The surface covered by this nanobody brought together two helical stretches and their neighbouring loops, including one with a pair of adjacent prolines. It belonged to a bacterial HicA family toxin from a type II toxin-antitoxin system. All structures and effects on binding described here were computed, and none was measured.

Target sequence: MSELPSVNPEACIKALQRAGFYVARQKGSHVQMRRDSPPPARTVPVPVSRKPLPRGTLRAILKLAGLTVEEFLELLK

Starting nanobody: QLQLVESGGGLVQAGGSMRLSCAASRNIHYYSFGWHRQAPGKQRELVAKILLLYIHYADSVKGRFTISRDNTKNTVYLQMNSLKVEDTAVYYCAARRINGSFAYWGQGTQVTVSS

Folding the sequences together gives this model.
Amino acid sequence: MSELPSVNPEACIKALQRAGFYVARQKGSHVQMRRDSPPPARTVPVPVSRKPLPRGTLRAILKLAGLTVEEFLELLK
Amino acid sequence: QLQLVESGGGLVQAGGSMRLSCAASRNIHYYSFGWHRQAPGKQRELVAKILLLYIHYADSVKGRFTISRDNTKNTVYLQMNSLKVEDTAVYYCAARRINGSFAYWGQGTQVTVSS
Repeated sequence: MSELPSVNPEACIKALQRAGFYVARQKGSHVQMRRDSPPPARTVPVPVSRKPLPRGTLRAILKLAGLTVEEFLELLK
Repeated sequence: QLQLVESGGGLVQAGGSMRLSCAASRNIHYYSFGWHRQAPGKQRELVAKILLLYIHYADSVKGRFTISRDNTKNTVYLQMNSLKVEDTAVYYCAARRINGSFAYWGQGTQVTVSS
């Protein structure tokens, strides 16, 4: 099982964009990422800070995005 | 439950072009896809991969091969240009459901590049 790396919010957003998400809006301290297809449509909030995402936050993002760790690692390359 | 059928292989002269197709039995939007190849006496190797909007190519084929998809035909393609004798192999289509663990494989199609 692959371990999650330390990931800045910007890198996470870029990986989600490669997964077909787009920035729908910025709401306070979060960027709202949305993917309309394939069903179900998904919305994933990503905290915007200068620090790397906490591991638990990153896991929650991946679960909401419907991505495995392995798929996310591919999208980070 | 996903069935993959490769087609388009055959004999081609070096320097030539060929397009492989991988017809899927279900909506391809829900899957990642890869083309792999295996030459006689060699290990199977990844040639090209498409995961949502992300595309990866093996170094040996960059600039010569292009993976693409057509959602209306439930088909994934491998366009192979500037073919070399060393591209001779059985080419396999593989798919994995996004957020899934199980890989589905086609039966393969032979590509033979003659000098």

Residues are numbered sequentially along each chain, without an antibody numbering scheme. In the starting model, CDR2 supplied much of the interface. Binder K49 formed a salt bridge with target E74, while binder L51 lay against target E71 and L75, and binder L52 against target A19. Binder L53 and Y54 both met target R18. From CDR1, H29 and Y30 reached the target's proline loop, and from CDR3, N99 touched target G66, L67, T68 and E71. Each mutant was compared with the parent, meaning the best design up to that point.

L52→I, in CDR2, was predicted to be strongly deleterious. The leucine had rested on target A19, and with isoleucine the nanobody could no longer be placed reliably. The two residues are equal in size and similarly hydrophobic, so shape was the likely issue: isoleucine branches right next to the backbone.

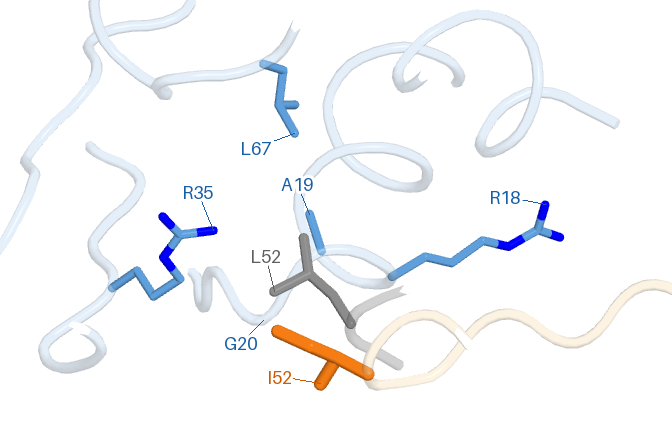
Binder L52→I, with the old side chain in gray, the new one in orange, and target residues including R18, A19 and R35 in blue. In every panel, a dashed line is a polar contact in that particular model; some don't hold up in repeat predictions, and the text doesn't count them.

With L51→F, one position earlier, the modelled interaction got much weaker. Leucine had fitted against target E71 and L75, a helical turn apart, whereas the mutant had no dependable binding mode. A larger, rigid ring may have been too much for the space beside that helix.

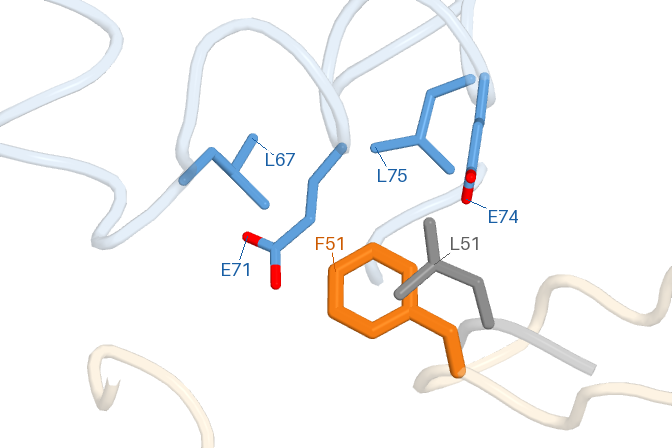
Binder L51→F beside target L67, E71, E74 and L75.

The CDR1 mutant H29→G was predicted to bind far worse. Histidine had leaned on target P38, and no convincing complex emerged without it. Glycine offers no side chain to cover a proline ring and also loosens a loop, and either effect could have contributed.

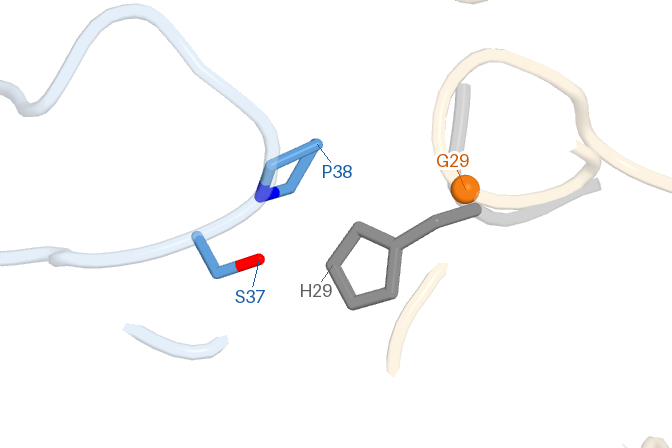
Binder H29→G next to target S37 and P38.

I98→R, in CDR3, greatly weakened the modelled interaction. The isoleucine had only grazed target G66, L67 and E71, yet the mutant's position on the target became uncertain. Such light contacts did not explain the size of the loss, though evidently a nearby glutamate was not enough to make arginine suitable.

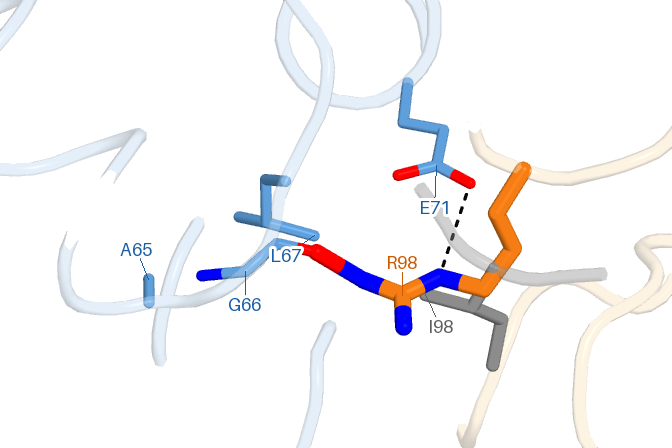
Binder I98→R with target A65, G66, L67 and E71.

H56→R, in CDR2, was predicted to be beneficial. Histidine had made no lasting contact, while arginine formed a salt bridge with target E74. It also came close to the positive charge of target K77, and binder N99 stopped packing against target T68, but the new charge pair presumably outweighed those costs. This mutant became the parent.

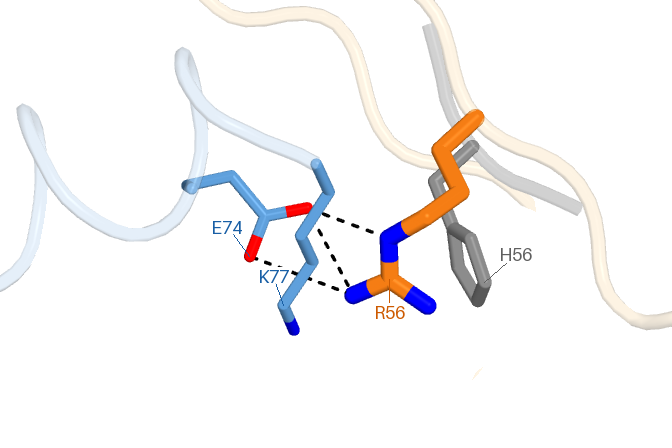
Binder H56→R near target E74 and K77.

Y30→W made the predicted binding much worse. This CDR1 tyrosine had covered target P38 and P39, and the tryptophan version gave no trustworthy arrangement of the two proteins. Aromatic rings often pair well with proline, but the bulkier indole may not have fitted here.

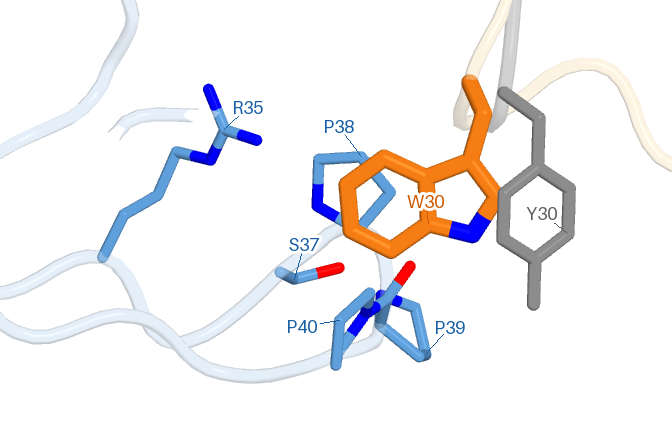
Binder Y30→W overlaid on the parent's pose, with target residues including R35, P38 and P39.

The modelled interaction got stronger with N99→G, in CDR3. Asparagine had touched target G66 and L67 and hydrogen-bonded to the backbone of target T68. Glycine kept only the bond from its own backbone to target E71, and binder L51 also lost a contact with target E74. The contacts alone did not account for the gain, although glycine may have let the loop hold that bond with less strain. G99 was carried forward alongside R56.

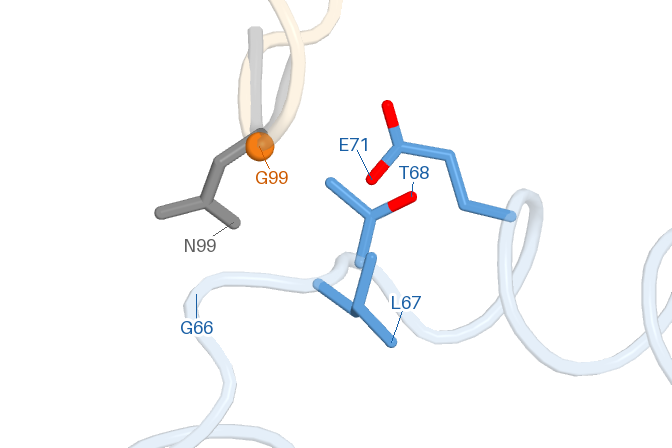
Binder N99→G beside target G66, L67, T68 and E71.

Y54→G, in CDR2, was predicted to be highly deleterious. In the parent, tyrosine had packed against target R18, E74 and L75, hydrogen-bonded to both the side chain and backbone of E74, and shared a backbone hydrogen bond with R18. The glycine mutant could not be positioned with confidence, probably because it lacked the ring that had spanned the two helical stretches.

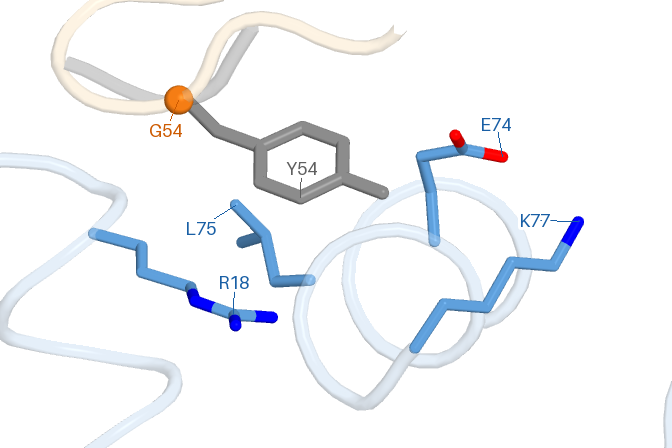
Binder Y54→G overlaid on the parent's pose, with target R18, E74, L75 and K77.

The CDR2 double mutant K49→F and L53→W was expected to bind much worse. Phenylalanine still lay against target E74, as the lysine did in this parent. Tryptophan, however, lost the leucine's packing on target R18 and G20 and its backbone hydrogen bond with R18. Binder L51 also came away from target L75, and binder Y54 lost some of its contacts with target E74. The disruption spread along the loop, but neither mutation was tested alone, so the blame could not be assigned.

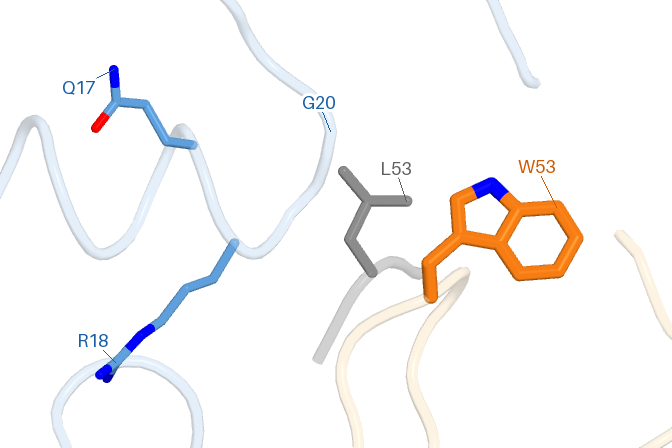
Binder L53→W, one of the paired mutations, with target Q17, R18 and G20.

Y30→N was predicted to be neutral. Asparagine stayed against target P38 and replaced the tyrosine's packing on target P39 with a hydrogen bond to that residue's backbone. Meanwhile, binder H29 lost a hydrogen bond to target S37. The exchanges appeared to balance, suggesting that an aromatic ring was not essential here. The parent kept Y30.

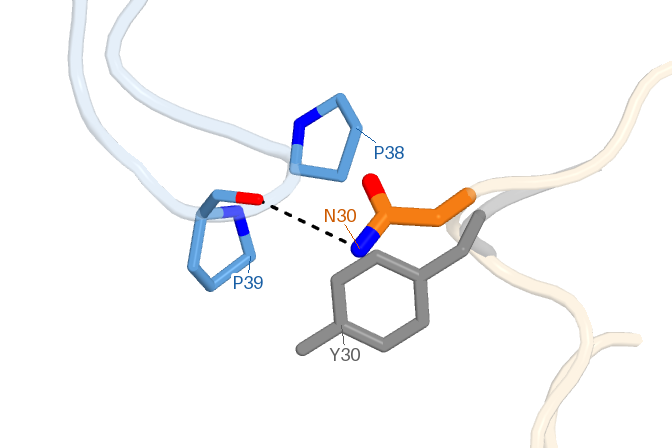
Binder Y30→N next to target P38 and P39.

R56→K weakened the modelled interaction. Lysine kept the positive charge but made no stable contact, so the salt bridge from this position to target E74 disappeared, as did a hydrogen bond from binder Y54 to the same glutamate. Since histidine had also failed to engage, arginine's reach and broad guanidinium group probably mattered beyond charge alone.

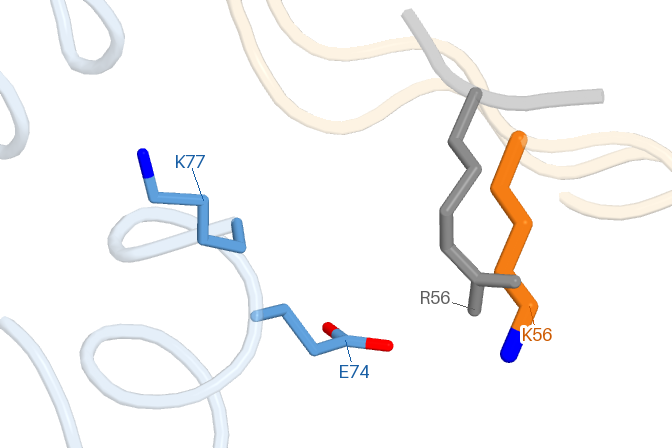
Binder R56→K near target E74 and K77.

The L52→N mutant was predicted to bind far worse. In this parent the leucine touched both A19 and P38 of the target, and asparagine left the complex poorly defined. A polar amide was likely a bad match for a methyl group and a proline ring, which offer it no hydrogen bonds in exchange for lost water.

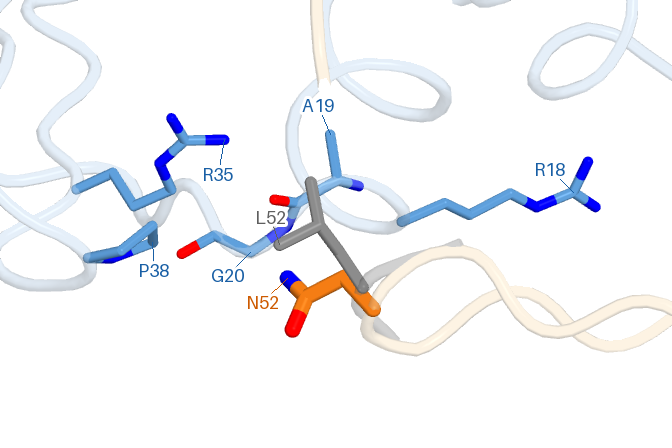
Binder L52→N among target R18, A19, G20, R35 and P38.

L52→G also made the modelled interaction much weaker. Removing the side chain took away the means of packing against target A19 and P38, and no reliable placement remained. Together with the isoleucine and asparagine results, this suggested that the site needed both leucine's hydrophobic bulk and its shape.

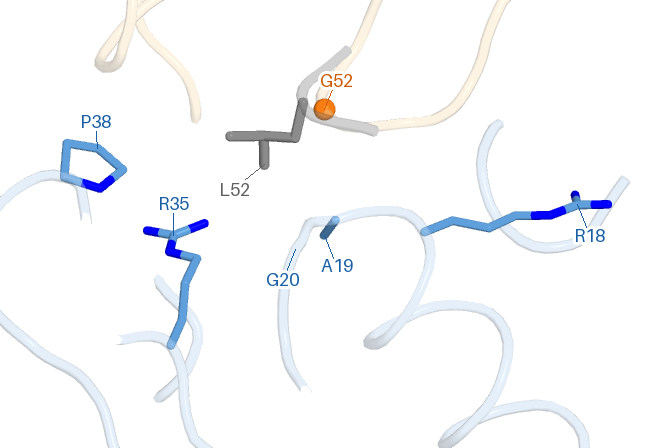
Binder L52→G among target R18, A19, G20, R35 and P38.

Y54→H was predicted to improve binding. Histidine preserved the tyrosine's packing on target R18, E74 and L75, along with its hydrogen bonds to R18 and E74. Nearby, binder L51 regained contact with target E74, and binder R56 settled against target K77. A smaller polar ring may have let its neighbours sit closer while still doing the job that glycine could not. H54 joined the parent.

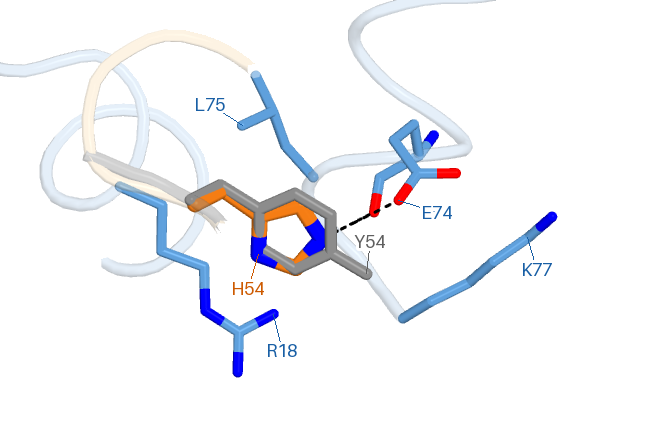
Binder Y54→H with target R18, E74, L75 and K77.

Together, H29→V and Y30→N in CDR1 strengthened the modelled interaction. Valine kept the contact with target P38 but gave up the histidine's hydrogen bond to target S37. Asparagine again touched target P38 and bonded to the backbone of P39, and binder L52 gained a contact with target R35. Y30→N had been neutral on an earlier parent, but valine was never tried alone, so the benefit could have come from it or from the combination. Both mutations were kept.

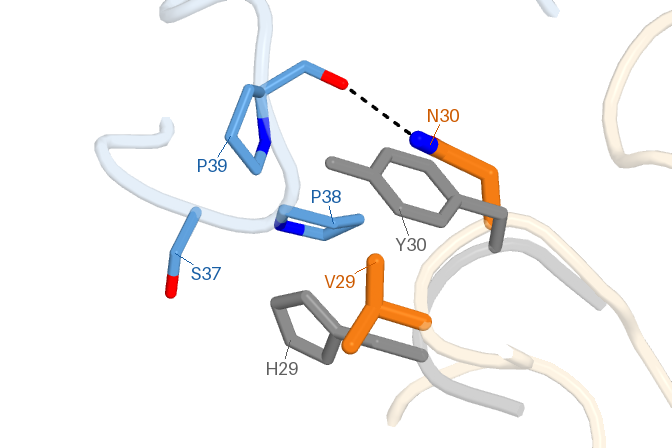
Binder H29→V and Y30→N beside target S37, P38 and P39.

I98→H was predicted to be severely deleterious. Isoleucine had brushed target G66, L67 and E71, and histidine made similarly faint contact with target P38 and E71. The clearer losses were elsewhere: binder N30 let go of target P38 and P39, and binder L52 of target R35. Given that arginine had also fared badly, I98 may have helped to hold the nanobody's loops in position.

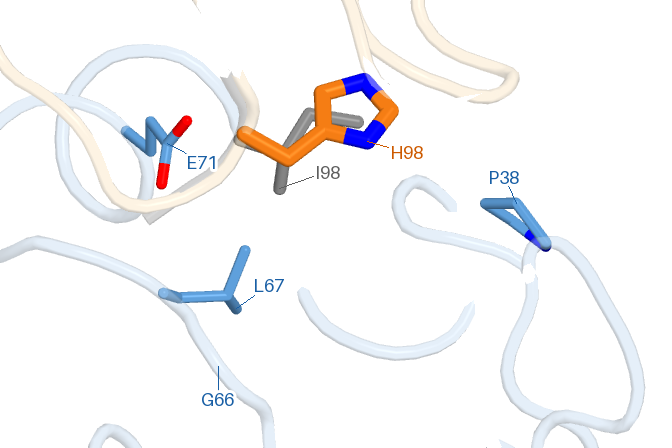
Binder I98→H with target P38, G66, L67 and E71.

The best design overall carried H29→V, Y30→N, Y54→H, H56→R and N99→G, and was predicted to bind far better than the starting nanobody, with a confidently modelled interface.

Final nanobody: QLQLVESGGGLVQAGGSMRLSCAASRNIVNYSFGWHRQAPGKQRELVAKILLLHIRYADSVKGRFTISRDNTKNTVYLQMNSLKVEDTAVYYCAARRIGGSFAYWGQGTQVTVSS

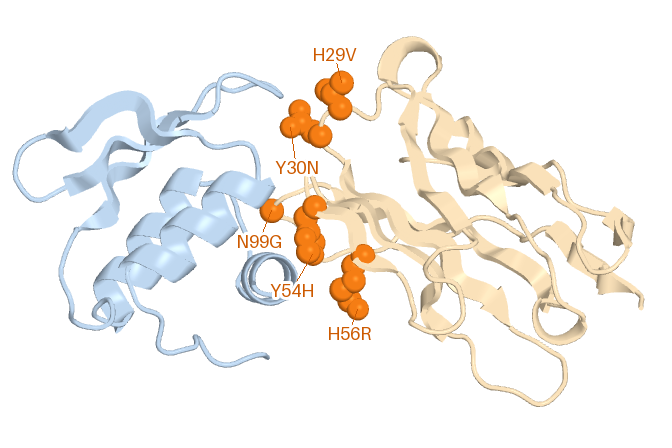
The whole final complex, with the target in pale blue, the binder in pale orange and the side chains that differ from the start as orange spheres.

Against this target, the predictions favored an interface carried by CDR2. That meant leucine at binder position 51 against target E71, E74 and L75, and leucine at 52 against target A19, R35 and P38, with binder positions 53 and 54 bonding through their backbones to target R18. Position 54 suited a ring able to hydrogen-bond, histidine more than tyrosine, and position 56 suited arginine paired with target E74. Around that core, the models preferred binder V29 and N30 together on the proline loop, isoleucine at 98 despite its light contact, and glycine at 99 with its backbone bonded to target E71.

The predictions argued against larger rings at binder positions 30 and 51, the aromatic pair at 49 and 53, lysine at 56, and arginine or histidine at 98. They also disfavored glycine at 29 or 54 and every replacement tried for L52, even one as conservative as isoleucine.